The target is an acylphosphatase from Gemmatimonadota, or possibly one domain of it. Our site runs from a glycine-rich loop along the adjoining helix, with several arginines around its edge. The binder is a nanobody, numbered sequentially along its chain. Every structure and binding effect here is a prediction from computer-built interfaces, and none has been measured.

The target sequence: MESIHIEIRGRVQGVGFRWFVVEKAEELSLAGWVRNTSHGSVEIAAAGQRDALERFEAAMKPGPRGARVEEVRRLAAITPDSLPARFEIVR

The starting nanobody: QVQLAESGGGLVQPGGSLRLSCSASGGRIEFKYVGWYRQAPGKQRELVASIDDDGDPITNYADSVKGRFTISRDNVEKRVYLEMNNLKPEDTAVYYCNARRRGSEYWGQGTQVTVSS

Folding the sequences together gives this model.
Amino acid sequence: MESIHIEIRGRVQGVGFRWFVVEKAEELSLAGWVRNTSHGSVEIAAAGQRDALERFEAAMKPGPRGARVEEVRRLAAITPDSLPARFEIVR
Amino acid sequence: QVQLAESGGGLVQPGGSLRLSCSASGGRIEFKYVGWYRQAPGKQRELVASIDDDGDPITNYADSVKGRFTISRDNVEKRVYLEMNNLKPEDTAVYYCNARRRGSEYWGQGTQVTVSS
């Protein structure tokens, strides 16, 4: 089990991004969470199989219809076992 | 089964106004994300206005409609509106209501808006 921890910048809040993330994470059987940051970005932590995480991260580049993703940044590593098993939206 | 329905489209002169409405059939269903999209002939469907609400609503507008369009929600009737003012010929398109909740996305059938002198 591996993990990713990323921040997505652009026109990404208010466009259904968090709900899109939950949909993709559930399709790929990923644990983790997503949130809106106070700086206008979307932050994601996810854990699962390597191939599932690669497909998940690739889906974040286009994002949902209505989003404009300008940058995807890697953040500090998170231990996979610390992430919620049911993927959730957090504050 | 949830179905979305748009209404309020039509033909209007430049500078005119329209109010689009979107509602769900099959019961009172609360959506966390609702958006209006539009598609002109030969173009991709694009975001017009949206509300993304997890208890702290965030709205978004396409740059081309800022100051002219307003999205709003009636939480009692579970309806979403798009108030369109100062309409221009480039606003001519089919307008679609889109909604999301956990694990599901829904689209309406669309309503035509035509802005022509």

Each round mutates the working design, meaning the best nanobody so far, and is compared with it.

## Round 1: K32→R

We begin in CDR1, where K32 rests against the target's W19, and try K32→R. Predicted affinity rises, and this becomes the working design.

R32 still lies on W19, and its flat, charged tip may suit the aromatic ring better. Elsewhere, the binder's R100 gains a hydrogen bond to the backbone of target V15 but loses its salt bridge with E23.

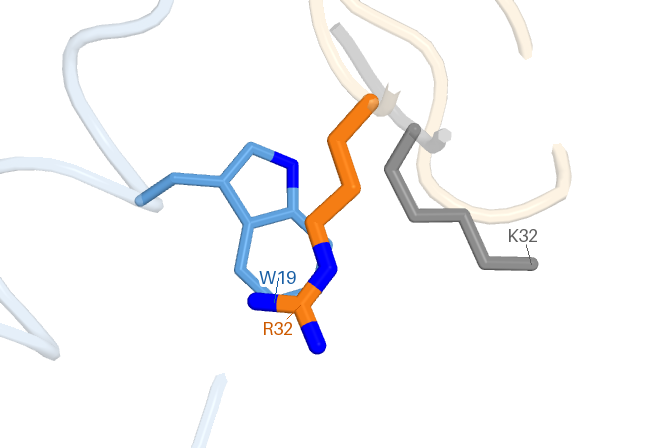
K32→R beside W19, with the old side chain in gray, the new one in orange and target residues in blue. The close-ups each come from a single predicted structure, whose polar contacts are dashed; the discussion ignores those that don't recur across predictions.

## Round 2: I51→F + D54→Y

Both mutations are in CDR2. I51 only grazes the target's G14, while D54 forms a salt bridge with R18 and leans on W19. The pair is predicted to bind more weakly, so we drop it.

The pose shifts, F51 finds no steady partner, and Y54 packs against target I89 and hydrogen-bonds to its backbone. The lost charge pairing may matter, but we cannot separate the two mutations.

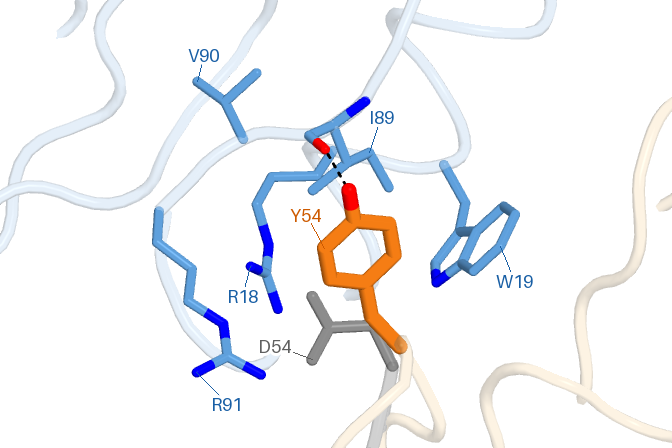
D54→Y among target residues R18, W19, I89 and R91.

## Round 3: R32→Y

Next, tyrosine replaces the arginine lying on the target's W19. Predicted affinity falls sharply, and R32 stays.

The model cannot place this variant reliably. An aromatic ring seems a poor substitute for a long, flexible, positive side chain here.

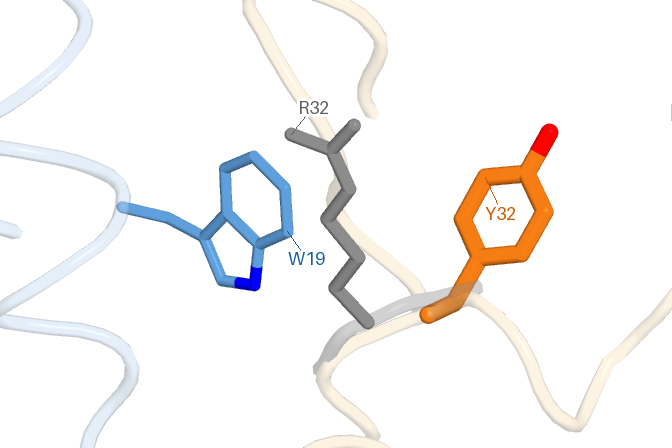
R32→Y next to the target's W19.

## Round 4: S50→N

In CDR2, S50 hydrogen-bonds to the backbone of target G14. With asparagine there, the nanobody is predicted to bind far more weakly, and we keep serine.

No convincing pose emerges. Asparagine can also make hydrogen bonds, so its extra size is the likelier problem.

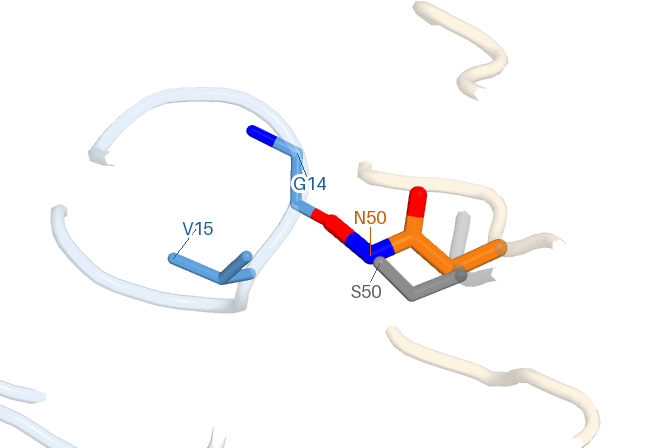
S50→N beside the target's G14 and V15.

## Round 5: R102→Y

Over in CDR3, R102 forms a salt bridge with the target's E26. Swapping it for tyrosine brings a steep fall in predicted affinity, so arginine remains.

The complex no longer takes a dependable shape. Tyrosine cannot supply the positive charge, which suggests that this pairing helps anchor CDR3.

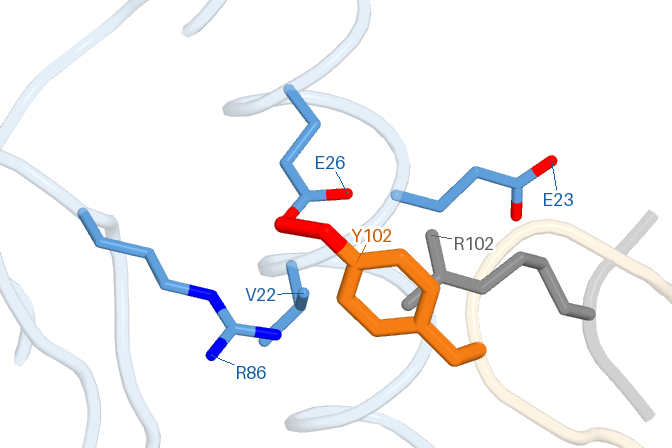
R102→Y near target residues V22, E23, E26 and R86.

## Round 6: D52→E

D52 in CDR2 nestles against the target's G14 and G16, hydrogen-bonds to the G16 backbone and pairs with R18. Lengthened to glutamate, it gives a variant predicted to bind more weakly, which we set aside.

E52 keeps the salt bridge but loses the glycine contacts. Charge alone seems insufficient: aspartate's shorter reach probably lets it serve both the loop and R18.

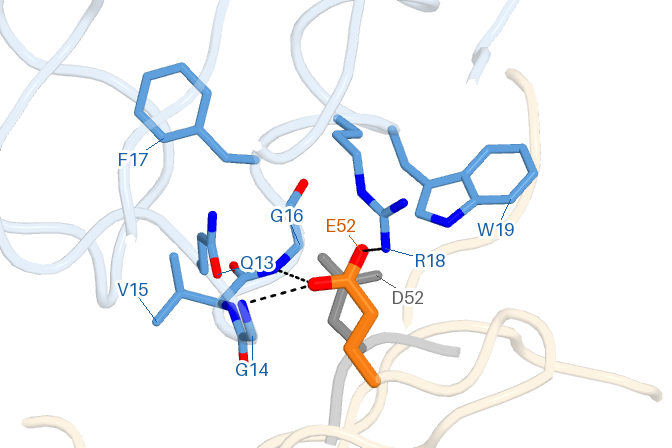
D52→E along the target's Q13 to W19 stretch.

## Round 7: D54→G

This mutation removes the side chain that pairs with target R18 and touches W19. Predicted affinity falls, and D54 stays.

G54 only brushes R18, W19 and I89, and the binder's N60 loses its packing on target R11 and V15. The missing contacts, or a floppier CDR2, could be responsible.

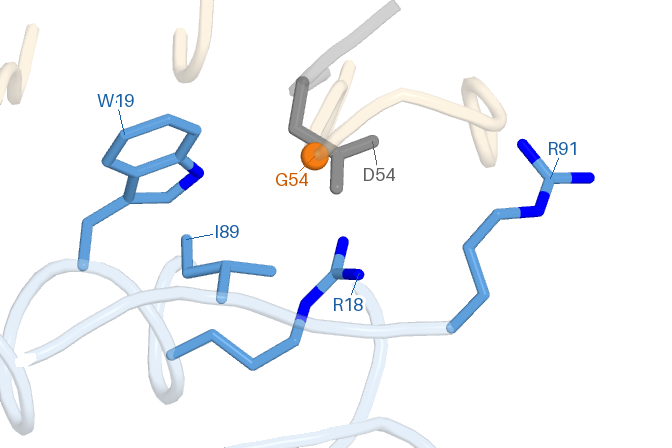
D54→G with target residues R18, W19, I89 and R91.

## Round 8: Y33→I

Y33 in CDR1 covers the target's V15 and G16. With isoleucine in its place, predicted affinity is essentially unchanged, and the working design keeps tyrosine.

I33 touches G16 and W19 instead, apparently trading one nonpolar contact for a comparable one.

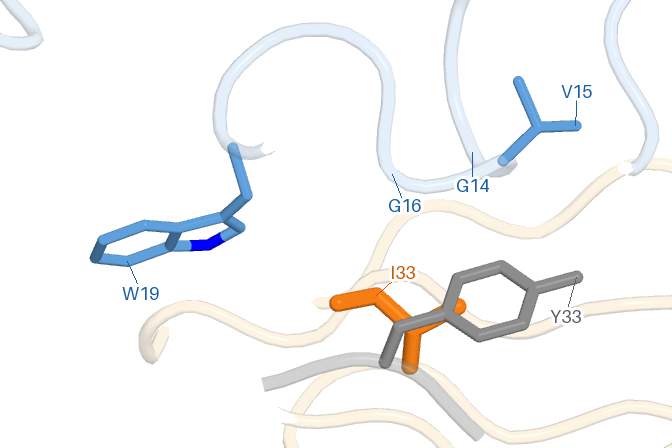
Y33→I beside the target's G14, V15, G16 and W19.

## Round 9: D56→W + R101→H

D56 in CDR2 makes only slight contact with target R18 and R91, as does R101 in CDR3 with E23. The double mutant is predicted to bind more weakly and is discarded.

W56 lies against R91, while H101 has no lasting contact. Each mutation removes a charge opposite to its target neighbours, which may contribute, though neither is tested alone.

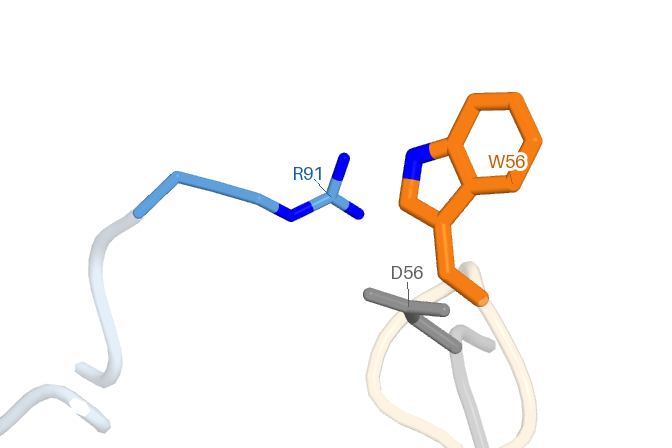
D56→W next to the target's R91.

## Round 10: I51→L

I51, which only skims the target's G14, now becomes its isomer leucine. Down goes predicted affinity, by a wide margin, and we retain isoleucine.

There is no trustworthy pose, and the target contacts do not explain why. Perhaps I51 supports the shape of CDR2 from within.

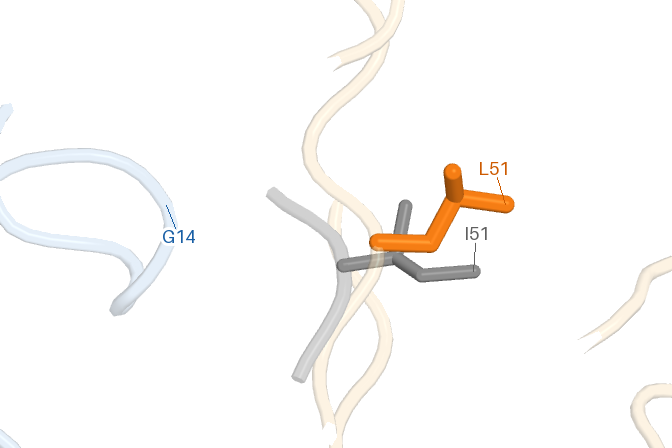
I51→L near the target's G14.

## Round 11: R32→F + D52→E + R100→Q

R32 sits on target W19, and D52 holds the glycine loop and R18. R100 in CDR3 hydrogen-bonds to the backbones of target V15 and R65, despite sharing the latter's charge. Mutating all three gives a nanobody predicted to bind much more weakly, and none is kept.

Its placement is uncertain. D52→E was already unfavorable alone, but we cannot apportion this larger loss.

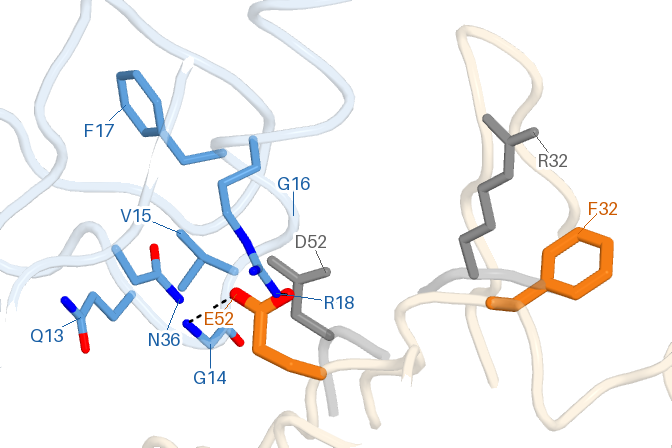
D52→E and R32→F, with target residues Q13 to R18 and N36.

## Round 12: D53→N + D54→H + T59→W

All three lie in CDR2. D53 grazes target W19, D54 contacts R18 and W19, and T59 grazes G14. Predicted affinity falls a long way, leaving the working design as it is.

The model settles on no clear arrangement. Removing two negative charges near the target's arginines could hurt, as could the bulk of tryptophan.

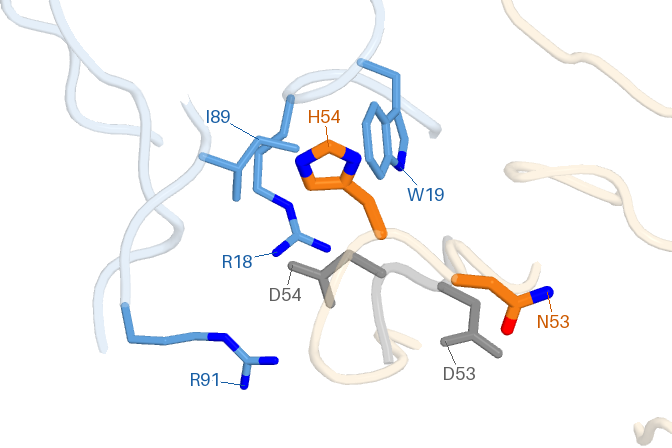
D54→H and D53→N, overlaid on the earlier pose, near the target's R18, W19, I89 and R91.

## Round 13: S50→F

We return to the serine bonded to the backbone of target G14 and try phenylalanine. The result is predicted to bind far more weakly, so S50 remains.

No reliable complex appears. The ring cannot make serine's hydrogen bond and probably crowds the loop.

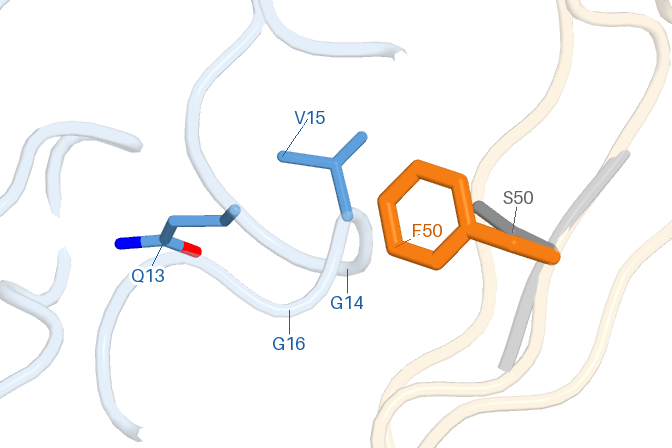
S50→F, overlaid on the earlier pose, beside target residues Q13 to G16.

## Round 14: G55→E + I58→T

In CDR2, G55 has no steady contact, and I58 rests on the target's Q13 and G14. Predicted affinity rises sharply, and both mutations enter the working design.

T58 keeps that packing and adds a hydrogen bond to target N36, while E55 just reaches R91. The binder's R32 gains a salt bridge with target E23, and its D52 and D56 gain hydrogen bonds to V15 and R18. Threonine may suit this polar edge better, but the credit belongs to the pair.

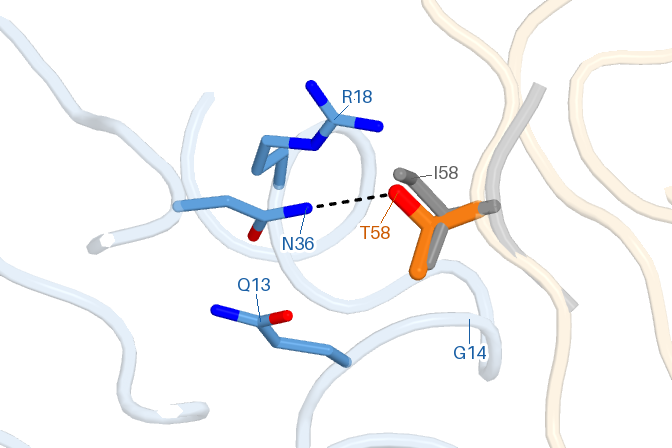
I58→T among the target's Q13, G14, R18 and N36.

## Round 15: R32→I + S50→E + D56→E

R32 now engages target W19 and E23, S50 bonds to G14, and D56 pairs with both R18 and R91. This triple mutant is predicted to bind much more weakly, and we leave it behind.

The model offers no credible pose. Positions 32 and 50 are the likelier causes, since each has already proved sensitive on its own.

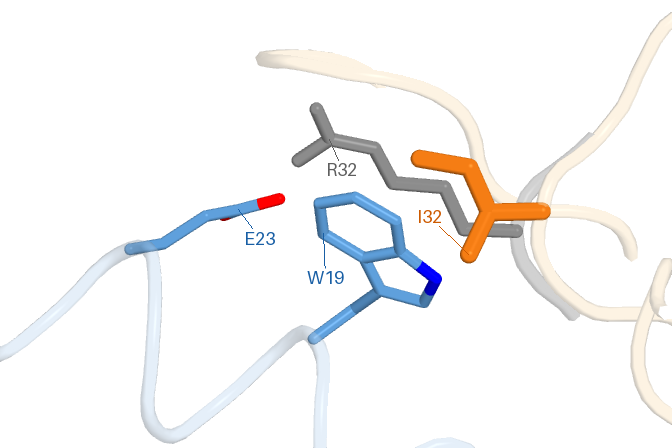
R32→I, overlaid on the earlier pose, near the target's W19 and E23.

## Round 16: D54→A

In the current working design, D54 has no steady target contact. Changing it to alanine leaves predicted affinity about level, and the mutation is not adopted.

A54 touches target I89. The aspartate is probably dispensable now that the binder's D56 pairs with R18, a different setting from the one in which glycine was tried.

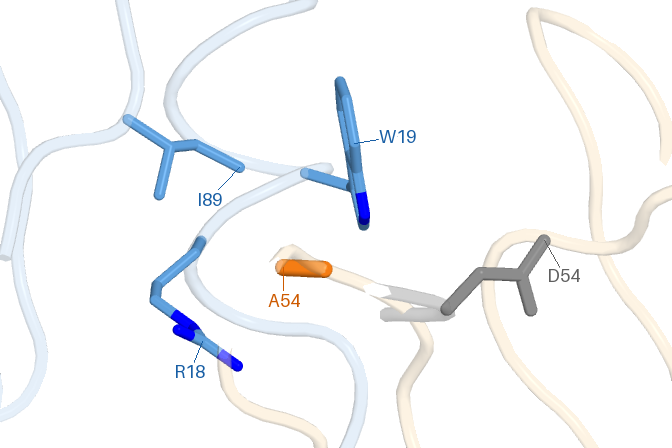
D54→A, with the old binder overlaid on the new pose, near the target's R18, W19 and I89.

## Round 17: S50→H

Histidine now takes the place of the serine that bonds to target G14. Predicted affinity falls steeply, and serine stays.

The binding mode is unresolved. Every replacement tried here is larger than serine, pointing to a shortage of room.

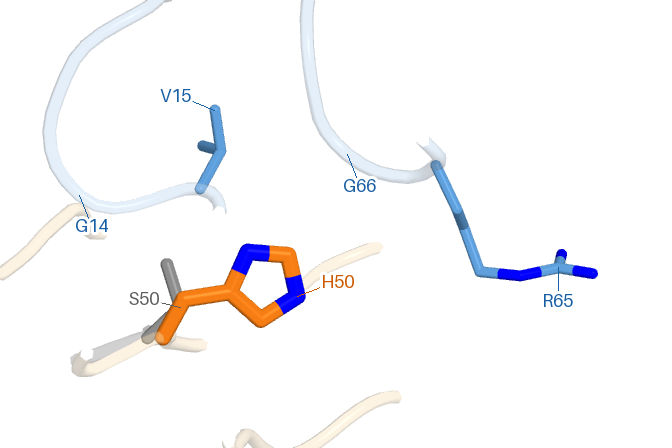
S50→H with the target's G14, V15, R65 and G66.

## Round 18: D54→A + E55→G + D56→E

D54 lacks a steady partner, E55 skims target R91, and D56 forms salt bridges with R18 and R91. The combination is predicted to bind more tightly and becomes the working design.

A54 packs on target W19 and I89, and the restored G55 has no stable contact. E56 only brushes the arginines, and the binder's T58 loses its bond to N36. These contacts do not readily explain the gain, though a less acidic, more flexible CDR2 may settle better.

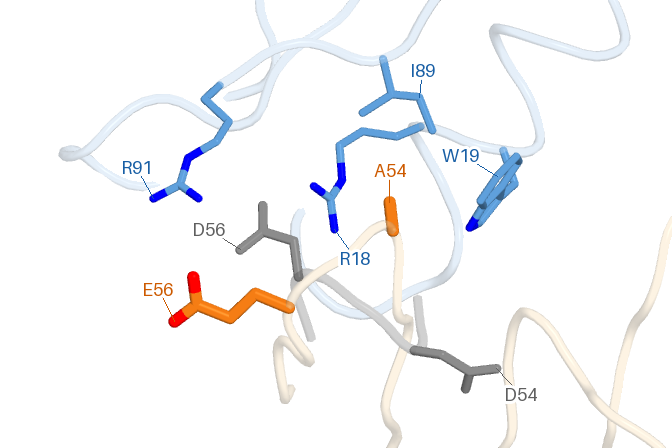
D56→E and D54→A near the target's R18, W19, I89 and R91.

## Round 19: Y33→I

Y33 now rests only on the target's V15, and we try isoleucine again. The variant is predicted to bind far more weakly, so tyrosine stays.

No well-defined pose is found, and the contacts give no clear reason. A mutation that was neutral in round 8 is costly after changes elsewhere in the binder.

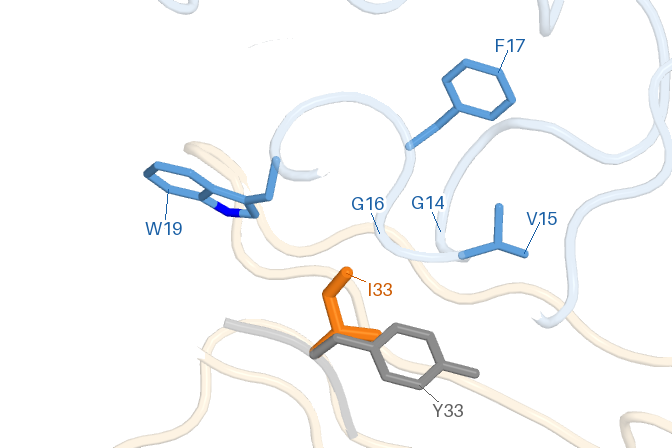
Y33→I, overlaid on the earlier pose, beside the target's G14 to F17 and W19.

## What this target wants

The best design overall comes from round 18 and differs from the start by K32→R + D54→A + D56→E + I58→T. Its modelled interface is confident, and it is predicted to bind far more tightly than the starting nanobody.

Its sequence: QVQLAESGGGLVQPGGSLRLSCSASGGRIEFRYVGWYRQAPGKQRELVASIDDAGEPTTNYADSVKGRFTISRDNVEKRVYLEMNNLKPEDTAVYYCNARRRGSEYWGQGTQVTVSS

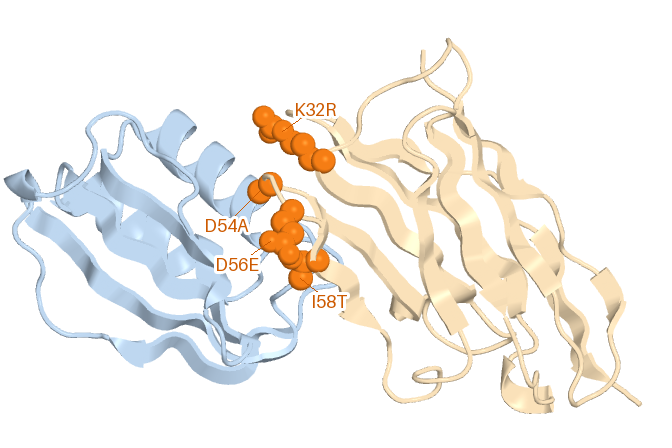
The final complex, with the target in pale blue, the binder in pale orange and the changed side chains as orange spheres.

The predictions favor short polar side chains against the target's G14 to G16 loop: serine at binder position 50, and aspartate at 52, which also pairs with target R18. Keep I51 between them and Y33 over target V15. Threonine suits position 58, though it was only introduced alongside another mutation.

Along the helix, they favor binder arginines, at 32 for the target's W19 and E23 and at 102 for E26. Alanine at 54 fits against target W19 and I89 in the final CDR2. The binder's Y37, R100, E105 and W107 surround target R65, and its L47 and N60 meet R11, although none of these is tested alone.

The predictions argue against larger residues at 50, a longer acid at 52, and trading the arginine at 32 or 102 for an aromatic ring. They also caution against assuming that a mutation tolerated in one design will be tolerated in the next.